A nanobody against a Sphingomonas UPF0235 protein

The target was GON01_06030, a UPF0235 family protein from Sphingomonas, and the sequence used may represent just one domain of it.

Target sequence: MPAEPWSENADGLTLTVRVTPKASRTAIAGIVPLPDGRTALSIRLAAPPVEGAANAELAACLSKTLGIPKSAITLASGQTARVKTLRISGAFEALADQLRTTLER

Starting binder, a nanobody (VHH) of 113 residues: QVQLQESGGGLVQPGGSLRLSCAASGTISRRSAMGWYRQAPGKERELVASIFSDGSTRYAESVEGRFTISRDNVKNTLYLQMNSLKPEDTAMYYCRDGFSRSWGQGTQVTVSS

Co-folded model of the target and the binder:
Amino acid sequence: MPAEPWSENADGLTLTVRVTPKASRTAIAGIVPLPDGRTALSIRLAAPPVEGAANAELAACLSKTLGIPKSAITLASGQTARVKTLRISGAFEALADQLRTTLER
Amino acid sequence: QVQLQESGGGLVQPGGSLRLSCAASGTISRRSAMGWYRQAPGKERELVASIFSDGSTRYAESVEGRFTISRDNVKNTLYLQMNSLKPEDTAMYYCRDGFSRSWGQGTQVTVSS
């Protein structure tokens, strides 16, 4: 299995995402490779191509997917980049299992 | 959960080619990555080829340029085309997706003069 785009940290889960704005609807598209050898969760966002709108839609998407409040999701890096790193507070195994279940569908 | 079954291995001479198949019992999720692994006697299992949700591929350095992973969504089958085979490619080969909990029996590839 290629590496998952998430890993455990002290407070929960670190997630690497690659976002595509201006989509017709927000959807988790799958696991993709990055040029540096990492993997990312590819997410299409139904948001205009402005910095705050895409980040807000991303947080909303993940909050709904994981069943957690938006306050549990922190953007660690990539505020203006397509590749972003998020920190998600919570029980790592539960968060990871939810991400896997989402991808299985 | 989809079950995966490997086939297509055999005995070939150095420089030869084989095409491995990985048949699925049902529809494979396109959002997960899939891969081919191999294990030679006395060695740990290693990932040799991956295909990702966007169709992009990645290979171990030892097989890059010689092996090609591909997926046929109509047949629900993952393939590994192996060209220019070398004795060091001798191993049991396994396919896997992101949801597999166990390894299958695999398919043996033996490259010998």

Residues are numbered sequentially along each chain, not by an antibody scheme. The structures and all effects on binding are estimates from a structure prediction model, and none was measured.

The site brought together three parts of the target: the N-terminus around M1 and P2, a strand running through A29, G30, I31, V32 and P33, and the end of the C-terminal helix, with T102, L103 and E104 leading to the terminal R105.

In the starting model, the binder's R31 (CDR1) and S53 (CDR2) made backbone-to-backbone hydrogen bonds with target I31, and binder F52, D54, S56 and R58 lay along the same strand. Binder S29 and R31 donated or shared hydrogen bonds with the backbone at the target's C-terminus, while F99 in CDR3 rested against the helix. Binder A33 and Y37 met the target's N-terminus.

A script chose the mutations, which were all in the binder. Each step was built on, and compared with, the best design so far, called the parent.

1. The first mutation was F99→L, in CDR3, and computed binding went up. The phenylalanine had rested on target L103 and E104. Leucine kept both contacts and also reached target R100, while binder R101 came close to that same arginine despite their like charges. A branched aliphatic side chain may fit the helix surface more easily than a flat ring, since it can lie against both a leucine and the hydrocarbon stems of charged residues. This design became the parent.

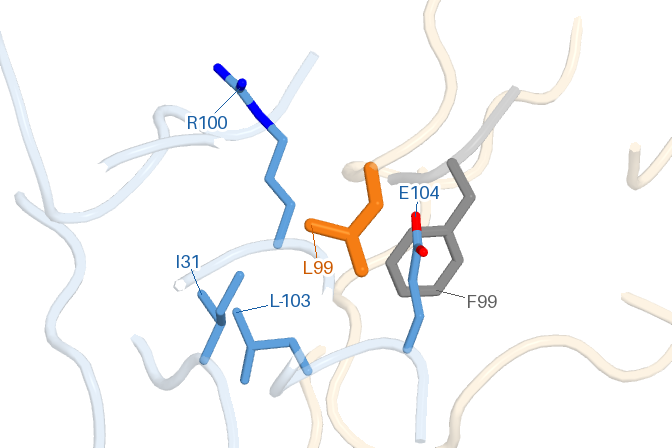
F99→L beside target I31, R100, L103 and E104, with the old side chain in gray, the new one in orange and the target's residues in blue. These views use one predicted model apiece and draw its polar contacts as dashes; some don't hold up in repeat predictions, and the text doesn't count them.

2. With D54→N, in CDR2, computed binding stayed about level. Aspartate and asparagine both lay against target V32. The two are nearly the same shape, so the result suggests that the negative charge mattered little at this contact. The parent kept D54.

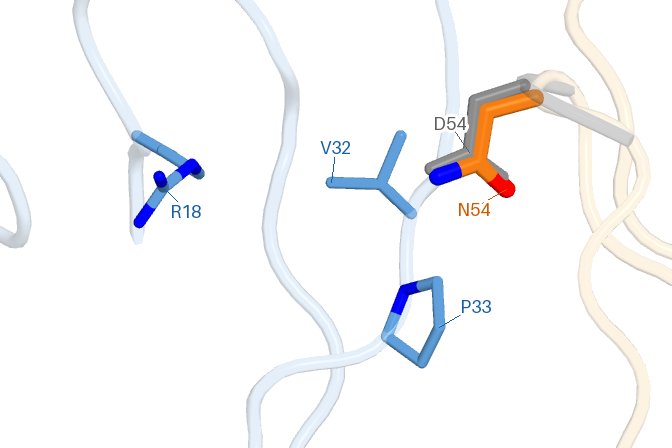
D54→N near target R18, V32 and P33.

3. This step combined S50→K in CDR2 with L99→E in CDR3, and computed binding went down sharply. The model could no longer place the binder with confidence, so there were no reliable new contacts to read. In the parent, S50 had only grazed target P2, and L99 had covered part of the helix at L103. A charge is costly to shield from water on such nonpolar surfaces, but either mutation could have been responsible. Neither was kept.

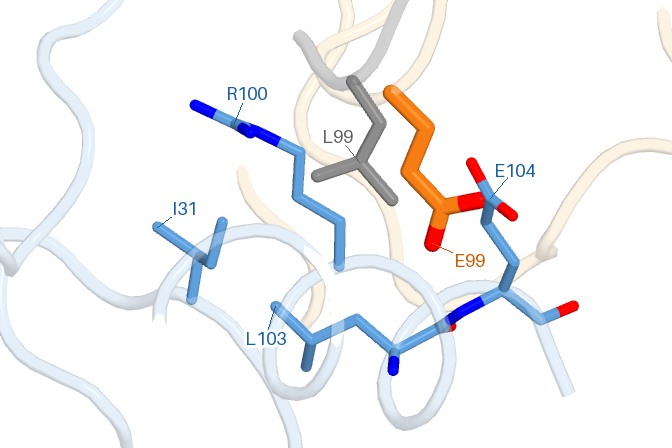
L99→E, with the variant laid onto the parent's pose, near target I31, R100, L103 and E104.

4. L99→I left computed binding essentially unchanged. Isoleucine touched target R100, L103 and E104 just as leucine had, and binder R101 now rested against target R100. The helix seemed to accept an aliphatic side chain of this size wherever its branch fell. L99 stayed in the parent.

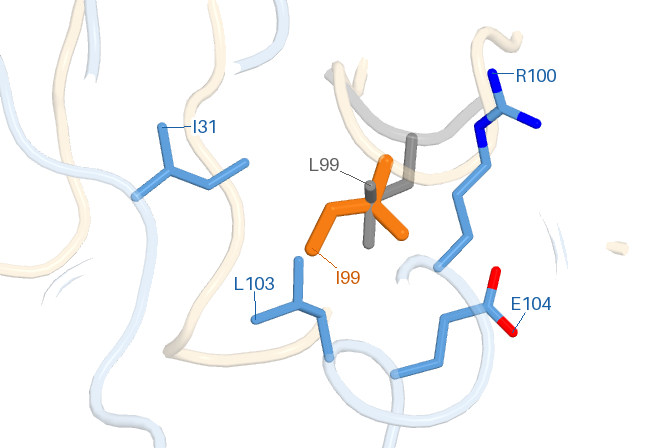
L99→I against target I31, R100, L103 and E104.

5. Next came G98→W, in CDR3, and computed binding rose. Glycine, with no side chain, had hardly reached target E4. Tryptophan spanned P2, A3 and E4 at the target's N-terminus and I31 and T39 on its strands. Around it, binder L99 gained contact with target I31, F52 reached target T39, and binder R31 formed a hydrogen bond to the backbone of target L103. The likely explanation is that the ring filled vacant space between the N-terminus and the strand, burying nonpolar surface. W98 was carried forward.

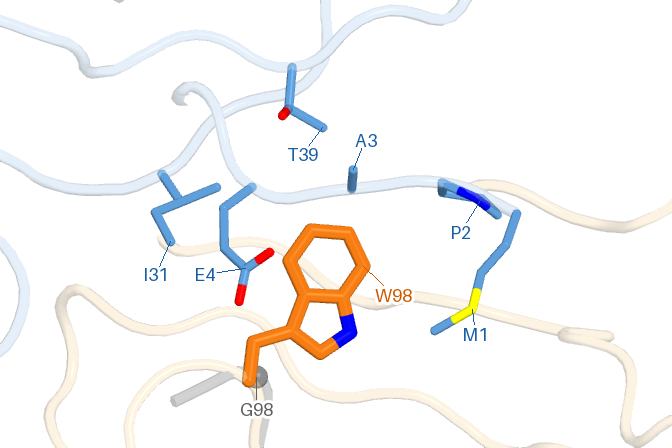
G98→W among target M1, P2, A3, E4, I31 and T39.

6. F52→W in CDR2 was paired with W98→L in CDR3, and computed binding went up again. W52 retained the phenylalanine's contacts with target I31, V32, P33 and T39, and added P2. L98 held on to target A3, E4 and I31 but gave up P2 and T39, and the framework residue Y37 gained contact with target P2. In effect, the large ring moved from one loop to the other, where it may have covered the same nonpolar region more comfortably. Neither mutation was tried alone, so the gain belongs to the pair, and both entered the parent.

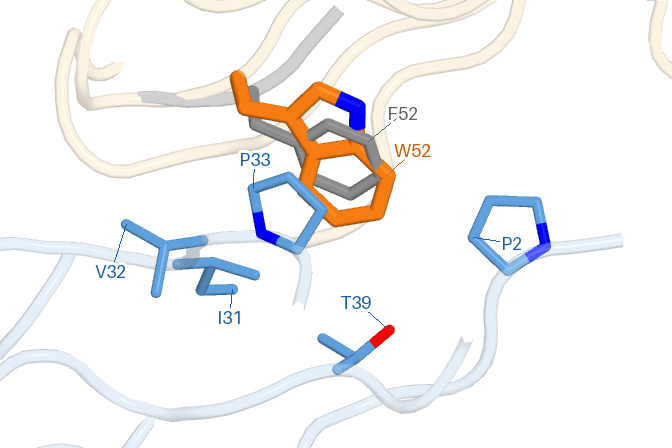
F52→W against target P2, I31, V32, P33 and T39.

7. Computed binding went down with L98→Y. Leucine had touched target A3, E4 and I31, whereas tyrosine touched M1, P2, E4 and I31 and formed hydrogen bonds to T39 and to the backbone of P2, A3 and E4. Binder Y37 traded its contact with target P2 for a hydrogen bond to the M1 backbone, S29 touched target E104, and L99 lost target R100. The contacts alone do not explain the decline. A large ring at 98 had helped beside F52, so perhaps there was less room for one beside W52. New hydrogen bonds also need not be a net gain, because they replace bonds to water. L98 was retained.

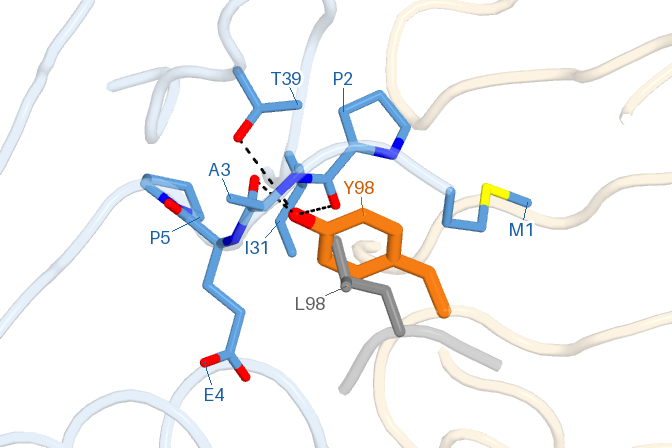
L98→Y among target M1, P2, A3, E4, P5, I31 and T39.

8. D54→G and L98→V were made together, and computed binding fell steeply. No trustworthy arrangement of the complex emerged. Glycine removed the side chain that had met target V32 and could have loosened CDR2, while valine may have been too short to bridge the target's N-terminus and I31 as leucine did. The two effects cannot be separated, and the parent stood.

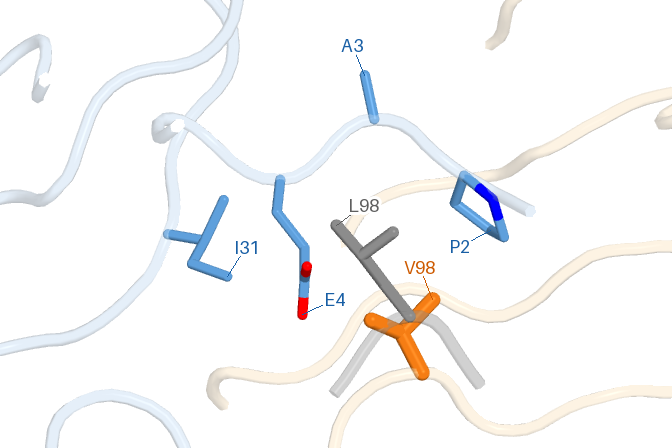
L98→V near target P2, A3, E4 and I31.

9. The single mutation D54→F sent computed binding far down, and the binder's position became uncertain. A hydrophobic ring might seem a natural partner for target V32, which the aspartate had touched. However, aspartate and asparagine had been interchangeable here, which suggests that a small polar residue suited this spot, possibly by supporting the CDR2 turn, and that a bulky ring did not. D54 remained.

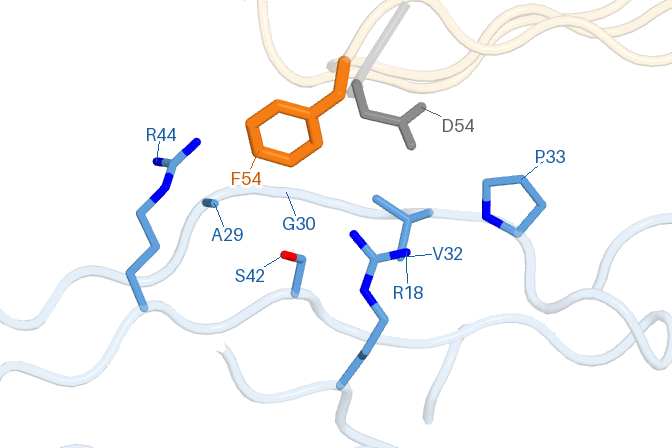
D54→F, with the variant laid onto the parent's pose, near target R18, A29, G30, V32, P33, S42 and R44.

10. After L99→R, computed binding dropped heavily. The model found no dependable placement for this variant. By now the parent's L99 sat against target I31, R100 and L103, linking strand and helix. Arginine would have brought a charge into that largely nonpolar spot, next to the target's own positive R100. This reading fits the preference for leucine or isoleucine, and also the decline of the pair that included glutamate. The mutation was discarded.

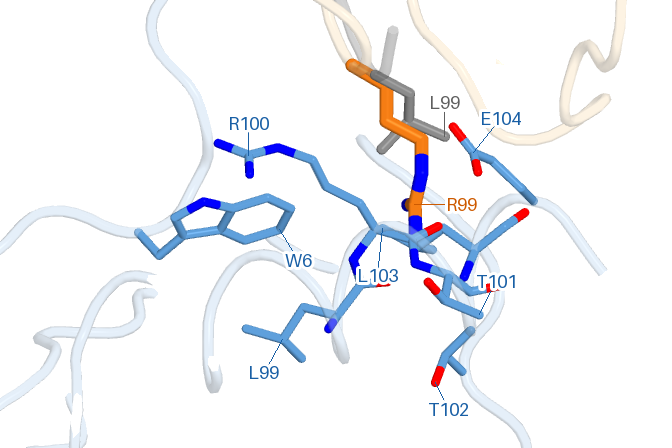
L99→R, with the variant laid onto the parent's pose, beside the target's W6 and its residues L99 through E104.

11. In CDR1, S29→H brought computed binding down. Serine had made a hydrogen bond to the backbone of target L103, but histidine found no lasting contact with the target. Binder L99 picked up target W6, and Y37 lost target P2. The end of a helix exposes backbone carbonyls, and a short hydroxyl side chain was probably better placed to meet one than a larger ring. The parent kept S29.

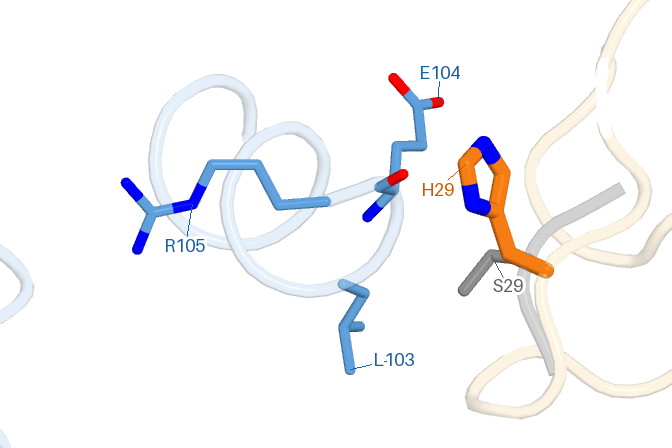
S29→H near target L103, E104 and R105.

12. S29→R was combined with R58→Y in CDR2, and computed binding went down by a wide margin. The predicted complex was too uncertain to interpret. The mutations replaced both the serine bonded to the target's L103 backbone and the arginine that lay against target P33. The result agrees with a need for a small residue at 29, but it does not establish one, because position 58 was never changed alone. Both were dropped.

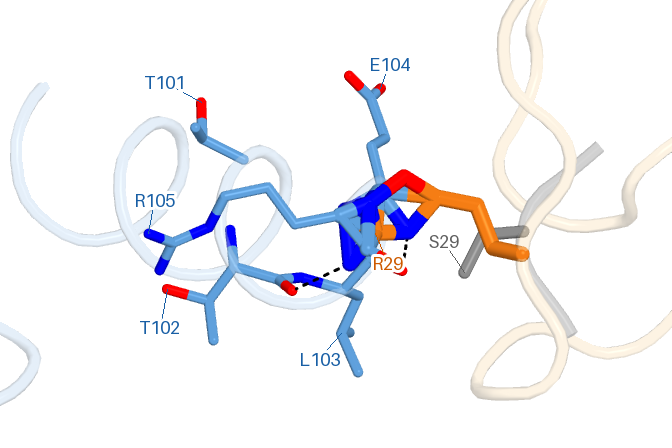
S29→R near target T101, T102, L103, E104 and R105.

13. L98→I made no appreciable difference to computed binding. Isoleucine preserved leucine's contacts with target A3, E4 and I31 and added P2. Elsewhere, binder S29 touched target E104 and L99 touched target W6. With W52 in place, either medium-sized aliphatic residue apparently filled the space adequately, and the extra contacts brought no clear benefit. The parent was unchanged.

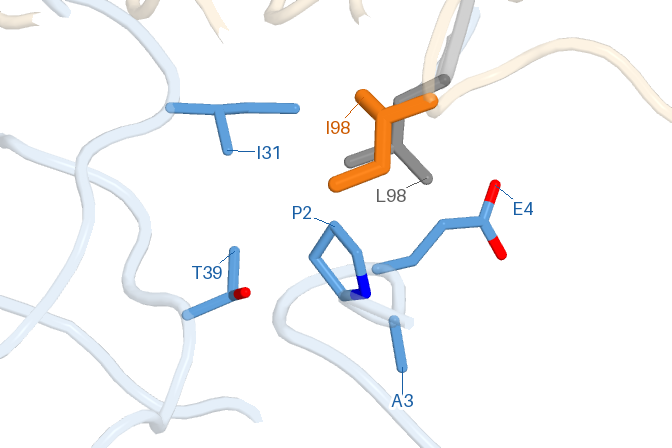
L98→I against target P2, A3, E4, I31 and T39.

14. With R101→I, in CDR3, came a large fall in computed binding. Binder R101 had rested against target R100, a like-charge pairing that might have looked worth removing. Isoleucine made no persistent target contact, binder Y37 lost target P2, and L98 lost target A3. Arginine side chains can stack despite their charge, and R101 may also have helped shape CDR3, but the contacts do not settle why the loss was so large. R101 was retained.

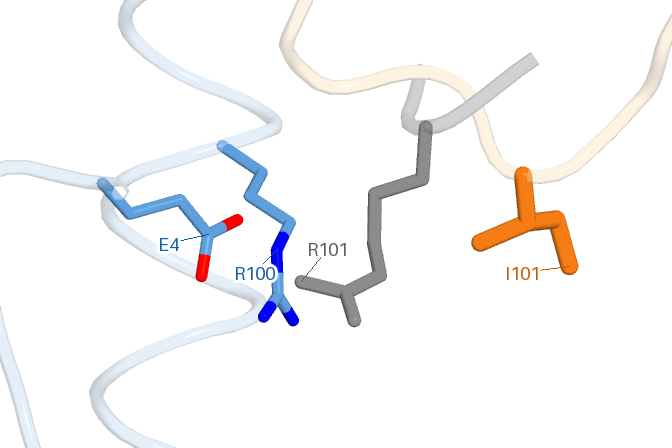
R101→I near target E4 and R100.

15. R31→L, in CDR1, drove computed binding down strongly. Leucine kept the contacts with target A29, G30 and L103 and the backbone pairing with I31. It could not make the arginine's hydrogen bonds to the backbone of target T102 and R105. The interface also shifted: binder A33, S53 and L99 gained contacts, while Y37 lost target P2 and L98 lost target A3 and E4. Arginine had probably done two jobs, with its stem lying on the strand and its polar tip securing the helix end, and leucine could do only the first. Binder R31 stayed.

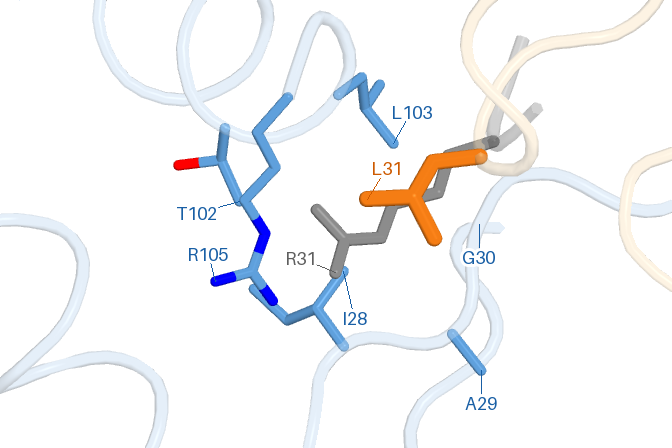
R31→L among target I28, A29, G30, T102, L103 and R105.

16. S53→W, in CDR2, also took computed binding far down. Serine had sat against target G30 and I31, with a side-chain hydrogen bond to the I31 backbone in addition to the backbone pairing. Tryptophan kept the pairing and spread over target A29, G30, V32 and S42, but the side-chain bond disappeared. Binder R31 lost its bond to target R105, Y37 lost target P2, and target E4 was now touched by L99 instead of L98. The ring probably pushed the binder out of its close fit along the strand. The mutation was not kept.

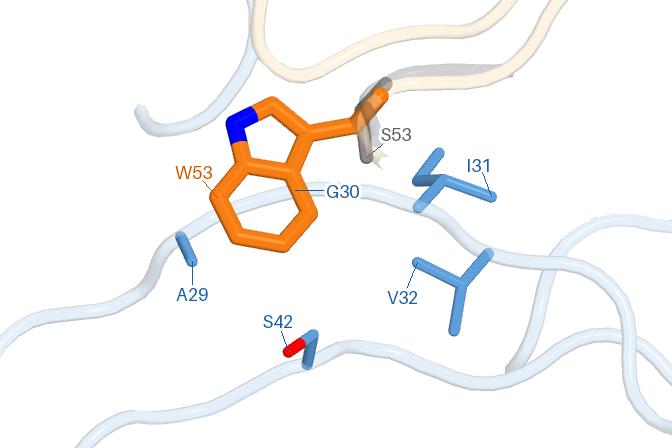
S53→W against target A29, G30, I31, V32 and S42.

The best design overall was the one reached in step 6. It differed from the start by F52→W, G98→L and F99→L, its computed binding was far higher, and its interface was predicted with confidence.

Final sequence: QVQLQESGGGLVQPGGSLRLSCAASGTISRRSAMGWYRQAPGKERELVASIWSDGSTRYAESVEGRFTISRDNVKNTLYLQMNSLKPEDTAMYYCRDLLSRSWGQGTQVTVSS

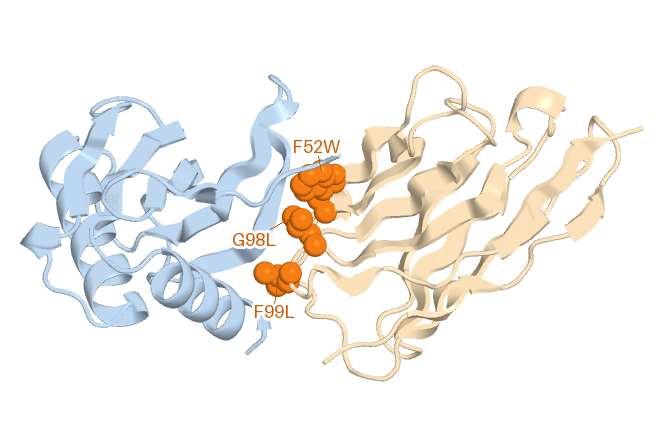
The whole final complex, with the target in pale blue, the binder in pale orange and the side chains that differ from the start as orange spheres.

For this target, the predictions favored a hydrophobic cluster around target I31, flanked by hydrogen bonds to the target's backbone. The cluster came from binder W52, which covered the strand and target P2, together with leucine or isoleucine at 98, facing the N-terminus, and at 99, facing the helix. Framework Y37 and L47 also met the N-terminus, and R58 lay on target P33. For the polar contacts, the predictions favored a small hydroxyl side chain at binder 53 against the strand and at 29 against the helix end, and arginine at 31 to reach the C-terminal backbone. They also favored aspartate or asparagine at 54, and keeping binder R101 despite its like-charged neighbor.

The changes to avoid, by the same predictions, were bulky rings at 29, 53 or 54, tyrosine at 98 alongside W52, arginine and probably other charges at 99, and aliphatic replacements for the arginines at 31 and 101.